# Changes to an antibody Fv against SpoVG

Target, putative septation protein SpoVG: MEITRVTVREIDMNMVKGIASIILDDCFVVHDLRIVDGDRGYFVAMPSRKLPNGDFKDIAHPLNSETREKIQEAVLREFFKVKKGKGEKLQAEEVF

Starting Fv, numbered sequentially along the heavy (H:) and light (L:) chains, whose prefixes distinguish its residues from the target's: VH: EVQLVESGGGLVQPDGSLRLSCAVSGYTFSLSSIQNWIRQTPGKGLEWVASVYGSGTTYYNPSVKGRITISRDGSKNTFYLQMNSLRAEDTAVYYCAKDGQSRSGRSGFVWGQGTLVTVSS VL: DIQLTQSPSSLSASVGDRVTITCRASKSLSDRQIRLTNWYQQKPGRAPKLLIYAASSLQSGVPSRFSGSGSGTDFTLTISSLQPEDFATYYCQQLSRSSVTFGQGTKVEIK

All structures and binding outcomes here were computed predictions, not measurements.

## L:leucine 95 to aspartate

The L:leucine 95 to aspartate variant was predicted to lose much of its affinity, and the starting design remained the reference. In CDR-L3, the leucine had packed against the target's Arg40; with aspartate, no reliable pose emerged. Arg40 already had an acidic partner in H:Asp99, so nonpolar contact probably served it better here than another charge.

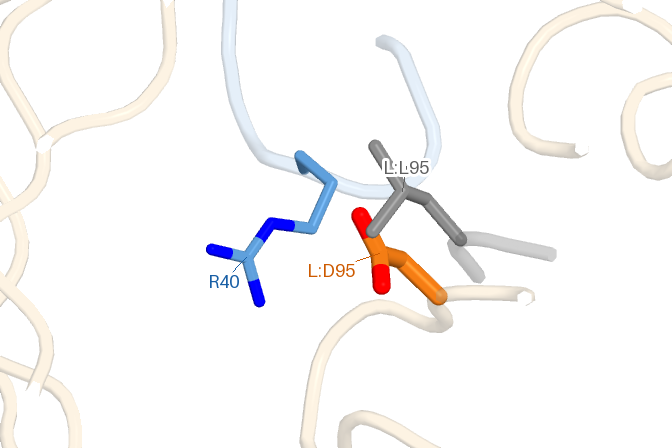
L:leucine 95 to aspartate beside Arg40, with the old side chain gray, the new one orange and the target blue. In every panel, a dashed line is a polar contact in that particular model; the text goes by what most predictions agree on, which may be fewer bonds.

## H:serine 51 to tryptophan, H:arginine 103 to valine, L:leucine 36 to lysine

All told, this variant bound more weakly in the model and was dropped. H:Trp51 in CDR-H2 packed against Arg40, which serine had only grazed, while H:Val103 in CDR-H3 kept arginine's contacts except with Pro62. L:Lys36 in CDR-L1 gave up leucine's packing on Asp39 and Arg40, perhaps repelled by the latter. H:Tyr53 also shifted from Arg40 to Tyr42, and H:Lys98 lost its salt bridge to Glu69.

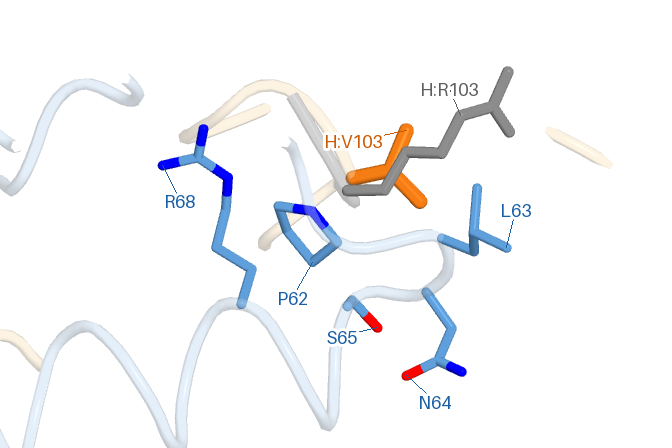
H:arginine 103 to valine, with target residues Pro62 to Ser65 and Arg68.

## H:serine 30 to leucine

H:serine 30 to leucine was predicted to enhance affinity, and this variant became the reference. The CDR-H1 serine had hydrogen-bonded to Glu73 and packed against it. Leucine gave up the bond but lay against both Glu69 and Glu73, a helical turn apart, and H:Leu31 also gained packing on Glu73. Glutamates have nonpolar stems, and covering them apparently outweighed the lost bond.

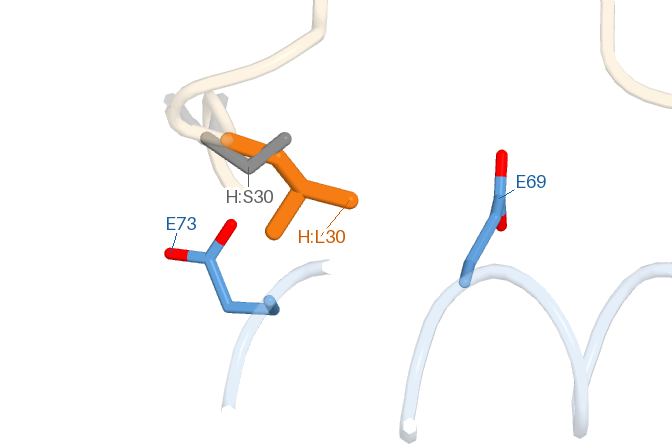
H:serine 30 to leucine, with the target's Glu69 and Glu73.

## H:serine 32 to valine, L:glutamine 33 to leucine, L:serine 96 to glycine

Given these changes, predicted binding rose, and all three entered the reference. H:Val32 in CDR-H1 packed on Gln72 and L:Leu33 in CDR-L1 on Asp39, where their polar predecessors had made only glancing contact. L:Gly96 preserved serine's backbone hydrogen bond to Arg40. The new packing may have offset losses elsewhere, including the H:Lys98 salt bridge, but no change was tested alone.

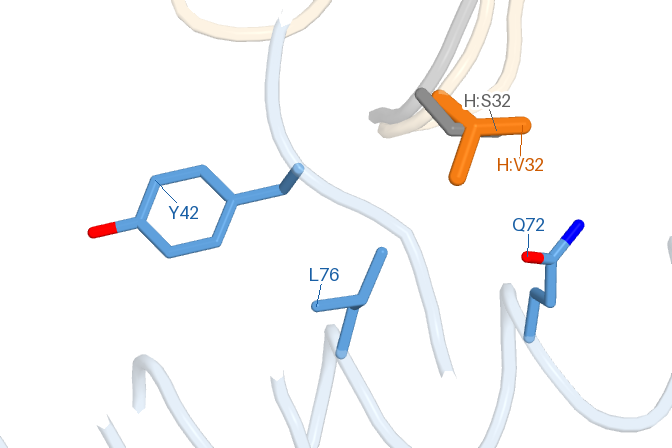
H:serine 32 to valine, with the target's Tyr42, Gln72 and Leu76.

## H:phenylalanine 109 to isoleucine, L:arginine 32 to lysine, L:leucine 36 to tryptophan

This variant brought a large predicted loss of affinity and was discarded. In CDR-L1, L:Arg32 had packed on Met15 and formed a salt bridge with Asp39, which the shorter lysine merely brushed. L:Trp36 kept Arg40 but lost Asp39, as did L:Leu33. In CDR-H3, H:Ile109 lacked phenylalanine's faint contact with Arg40. A loosened hold on Asp39 was a plausible cause.

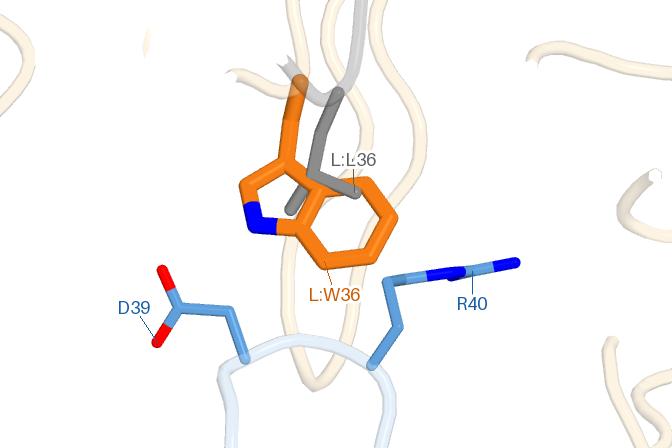
L:leucine 36 to tryptophan, with the target's Asp39 and Arg40.

## H:asparagine 36 to aspartate, H:serine 102 to asparagine, H:glycine 105 to serine

The variant was expected to lose affinity heavily and was not kept. H:Asn36 in CDR-H1 had hydrogen-bonded to Arg40, while the two CDR-H3 residues had lightly touched the helix around Arg68. No dependable pose remained to explain the result, though another acid offered to Arg40 had again brought no rescue.

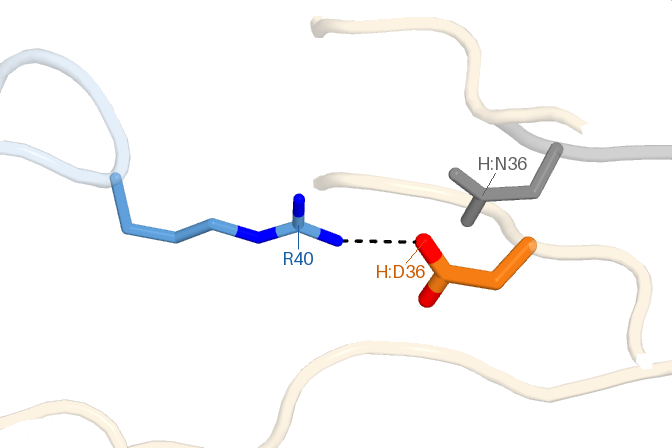
H:asparagine 36 to aspartate, with the target's Arg40.

## H:glutamine 35 to tyrosine

All told, the H:glutamine 35 to tyrosine variant bound about as well in the model, so the reference stood. Neither side chain at this CDR-H1 position made steady contact with the target, which probably explained the tolerance. Shifts elsewhere, including a restored H:Lys98 salt bridge, gave no net benefit.

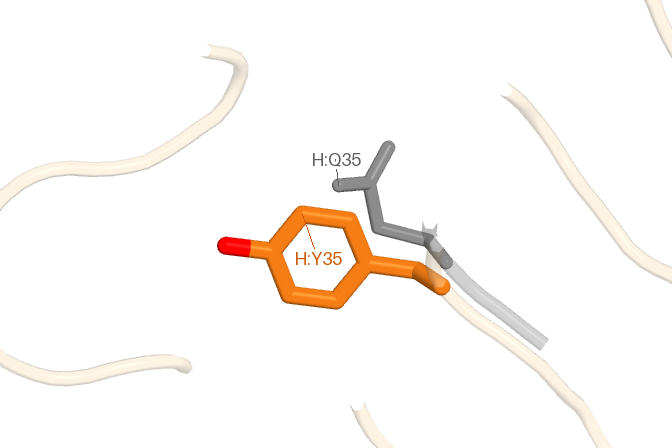
H:glutamine 35 to tyrosine, with no target residue near enough to draw.

## H:leucine 31 to arginine, H:tyrosine 53 to phenylalanine, H:serine 104 to glycine

These changes sharply reduced predicted affinity and were rejected. H:Leu31 had packed along the helix at Glu73, Leu76 and Arg77; in a shifted pose, arginine instead reached the target's terminal Val95 and Phe96. H:Phe53 packed on Arg40 and Gly41 but lacked the hydroxyl that had bonded to Arg40. H:Gly104 and H:Arg103 both lost touch with Arg68. Weaker engagement of the helix probably contributed.

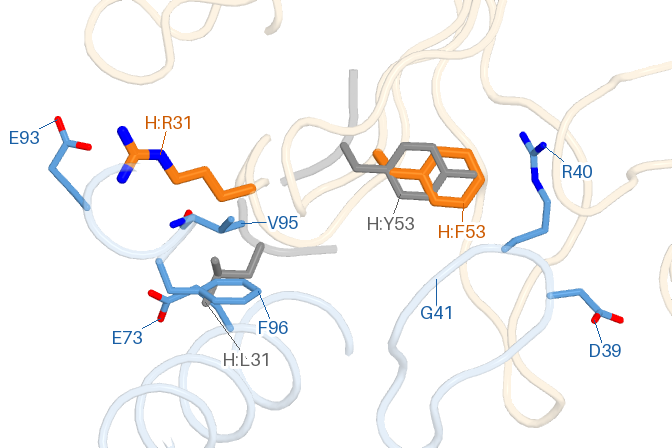
H:leucine 31 to arginine and H:tyrosine 53 to phenylalanine, with target residues including Arg40, Glu73, Val95 and Phe96.

## H:serine 33 to alanine, H:glutamine 35 to tyrosine, H:arginine 106 to proline

With these changes, predicted binding rose, and the variant became the reference. H:Pro106 in CDR-H3 lost arginine's hydrogen bond to the Arg40 backbone but packed on Phe43 as well as Arg40. The pose shifted, bringing H:Tyr27 against Ser65, Glu66 and Glu69 while H:Leu30 lost its packing.

Neither CDR-H1 position touched the target steadily before or after, and H:Tyr35 alone had been neutral. Proline may have helped by stiffening the loop and removing a positive charge beside Arg40, but its effect was not isolated.

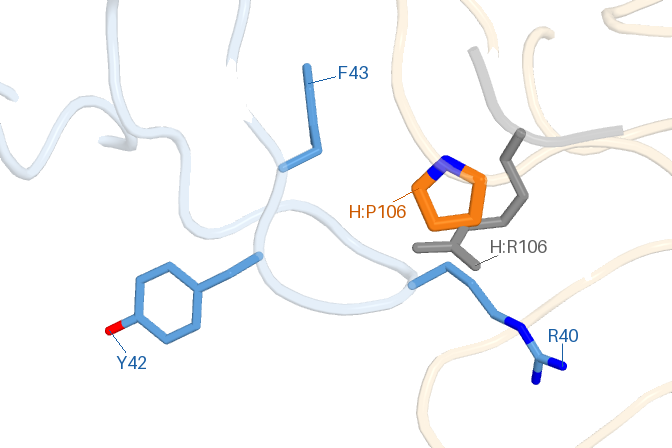
H:arginine 106 to proline, with the target's Arg40, Tyr42 and Phe43.

## H:phenylalanine 29 to tyrosine

H:phenylalanine 29 to tyrosine produced a large predicted affinity loss and was discarded. Both rings packed from CDR-H1 against Glu69, Lys70 and Glu73, so the contacts did not explain the result. The added hydroxyl may have been costly to bury.

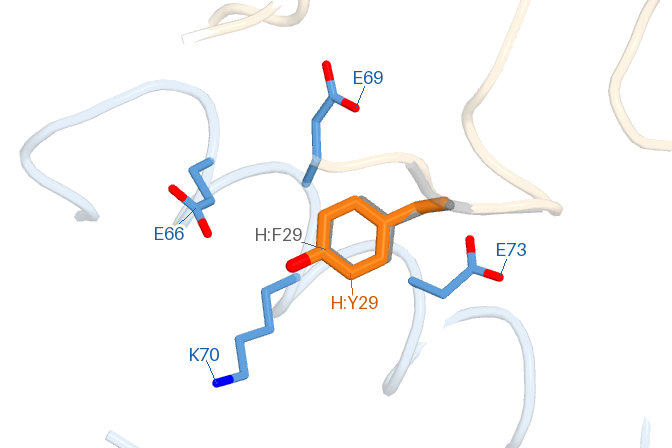
H:phenylalanine 29 to tyrosine, with the target's Glu66, Glu69, Lys70 and Glu73.

## H:leucine 30 to methionine, H:glycine 105 to phenylalanine, L:leucine 36 to phenylalanine

This variant was predicted to lose much affinity, leaving the reference unchanged. H:Met30 kept the backbone bond to Glu73, and L:Phe36 still packed on Asp39 and Arg40. H:Phe105 gained a backbone bond to Arg68, but its CDR-H3 neighbors suffered: H:Gln101 lost its hydrogen bond to Gln72, H:Arg103 its salt bridge to Asp58, and H:Pro106 its packing on Arg40. Replacing a flexible glycine may have distorted the loop.

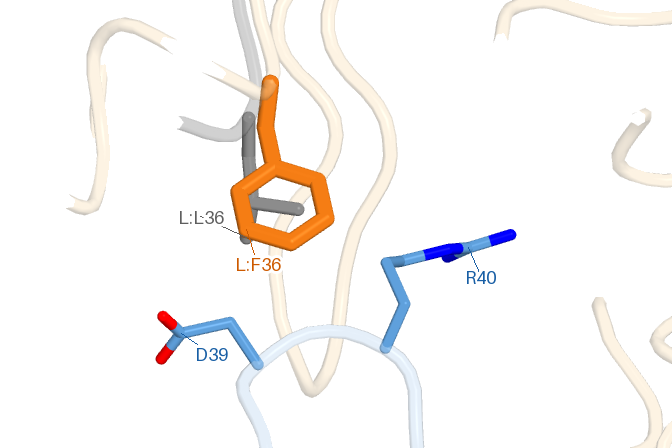
L:leucine 36 to phenylalanine, with the target's Asp39 and Arg40.

## H:leucine 31 to tyrosine, L:arginine 32 to tryptophan, L:arginine 97 to tyrosine

All told, the variant bound far more weakly in the model and was set aside. H:Tyr31 kept leucine's helix contacts and added Phe80. L:Trp32 left Met15 and Asp39 for Phe43, while L:Tyr97 in CDR-L3 held Asp39 but lost the salt bridge to Asp37 and hydrogen bond to Gly38. Aromatic rings probably could not replace positive charges facing these aspartates.

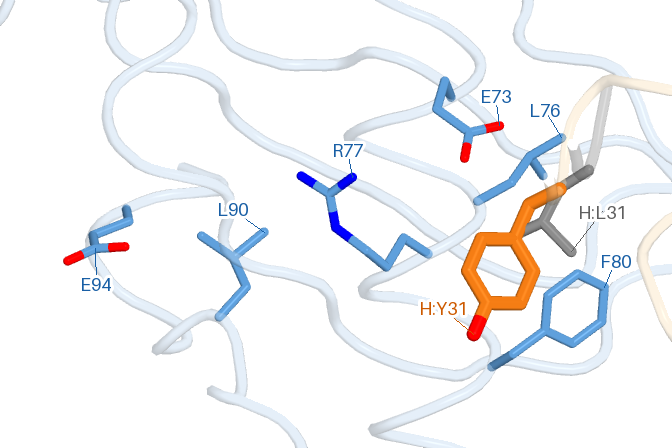
H:leucine 31 to tyrosine, with target residues including Glu73, Leu76, Arg77 and Phe80.

## H:glutamine 101 to arginine, H:glycine 105 to valine, L:glycine 96 to glutamate

These changes strongly reduced predicted affinity and were not retained. In CDR-H3, H:Gln101 had packed on Arg68 and Glu69 and bonded to Gln72; arginine turned instead to the backbone of Arg40 and Tyr42. H:Val105 lost glycine's slight contact with Phe43, while L:Glu96 kept only the backbone bond to Arg40. H:Arg103 now lay near the like-charged Arg68 and H:Tyr27 lost packing, suggesting a poorer fit to the helix.

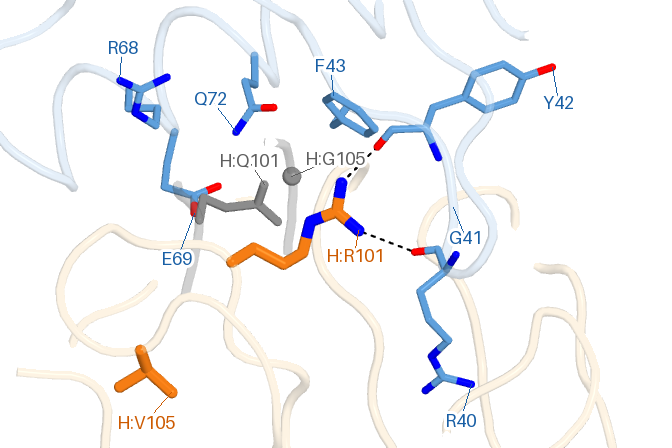
H:glutamine 101 to arginine and H:glycine 105 to valine, with target residues including Arg40, Tyr42, Arg68 and Gln72.

## H:tyrosine 53 to phenylalanine, L:leucine 95 to glycine, L:valine 100 to glycine

Given these changes, predicted binding dropped, and the reference stood. H:Phe53 in CDR-H2 kept its packing on Arg40 but lost the hydrogen bond. The CDR-L3 glycines removed leucine's packing and valine's light contact with the same residue. Together they probably left Arg40 less well enclosed.

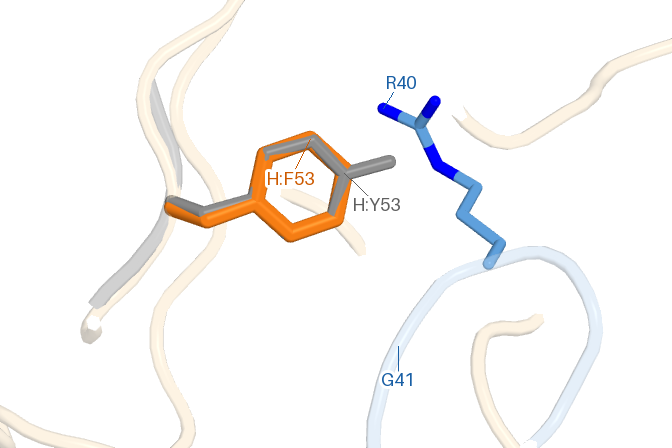
H:tyrosine 53 to phenylalanine, with the target's Arg40 and Gly41.

## H:leucine 31 to valine

H:leucine 31 to valine gave a large predicted loss of affinity and was rejected. Valine retained the contacts with Glu73, Leu76 and Arg77 and added Phe80, but H:Val32 lost its packing on Glu69. Branching close to the backbone may have altered CDR-H1, though the contacts scarcely accounted for so large a loss.

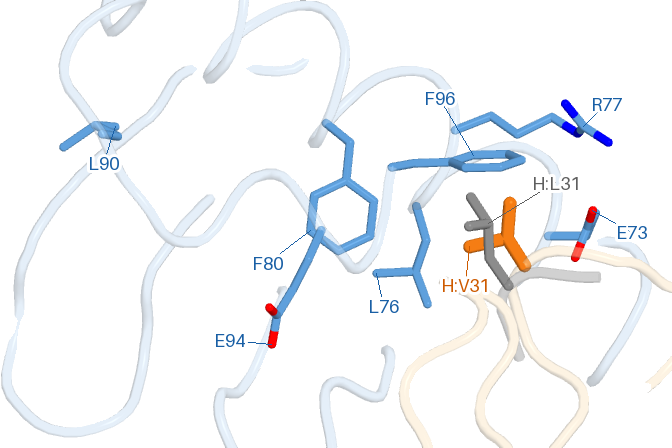
H:leucine 31 to valine, with target residues including Glu73, Leu76, Arg77 and Phe80.

## The final design

The best design carried H:Leu30, H:Val32, H:Ala33, H:Tyr35, H:Pro106, L:Leu33 and L:Gly96. It had a confidently modelled interface and was predicted to bind far better than the starting Fv.

Final sequence: VH: EVQLVESGGGLVQPDGSLRLSCAVSGYTFLLVAIYNWIRQTPGKGLEWVASVYGSGTTYYNPSVKGRITISRDGSKNTFYLQMNSLRAEDTAVYYCAKDGQSRSGPSGFVWGQGTLVTVSS VL: DIQLTQSPSSLSASVGDRVTITCRASKSLSDRLIRLTNWYQQKPGRAPKLLIYAASSLQSGVPSRFSGSGSGTDFTLTISSLQPEDFATYYCQQLGRSSVTFGQGTKVEIK

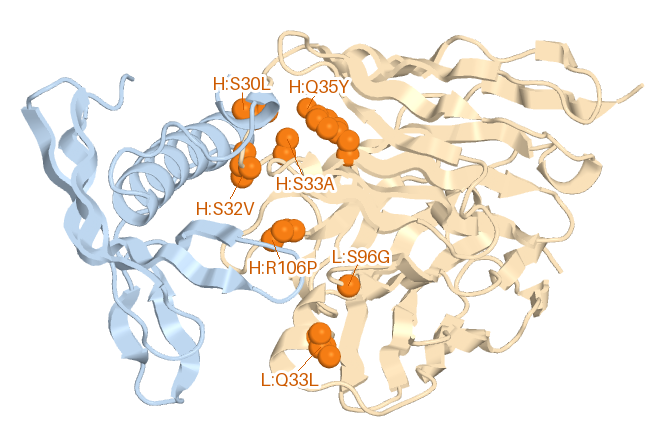
The final complex, with the target pale blue, the binder pale orange and side chains differing from the start as orange spheres.

## What the predictions favored against SpoVG

The predictions favored enclosing the loop residue Arg40 with polar partners (H:Asn36, H:Tyr53, H:Asp99) and nonpolar packing (H:Ile34, H:Pro106, L:Leu36, L:Leu95). Beside it, Asp37 and Asp39 were well served by L:Arg97 and L:Arg32, as was Asp58 by H:Arg103.

Along the helix from Ser65 to Arg77, they favored mostly hydrophobic CDR-H1 side chains despite the target's charges: H:Tyr27, H:Phe29, H:Leu31 and H:Val32. Backbone bonds from H:Leu30 to H:Val32 held Glu73, supported by H:Lys98 at Glu69 and H:Gln101 at Gln72.

The clearest things to avoid were aspartate in place of L:Leu95, tyrosine in place of H:Phe29 and valine in place of H:Leu31, each costly alone. Replacing H:Gly105, H:Tyr53, L:Leu36 or the light chain's interface arginines was also disfavored, although only in combination with other changes.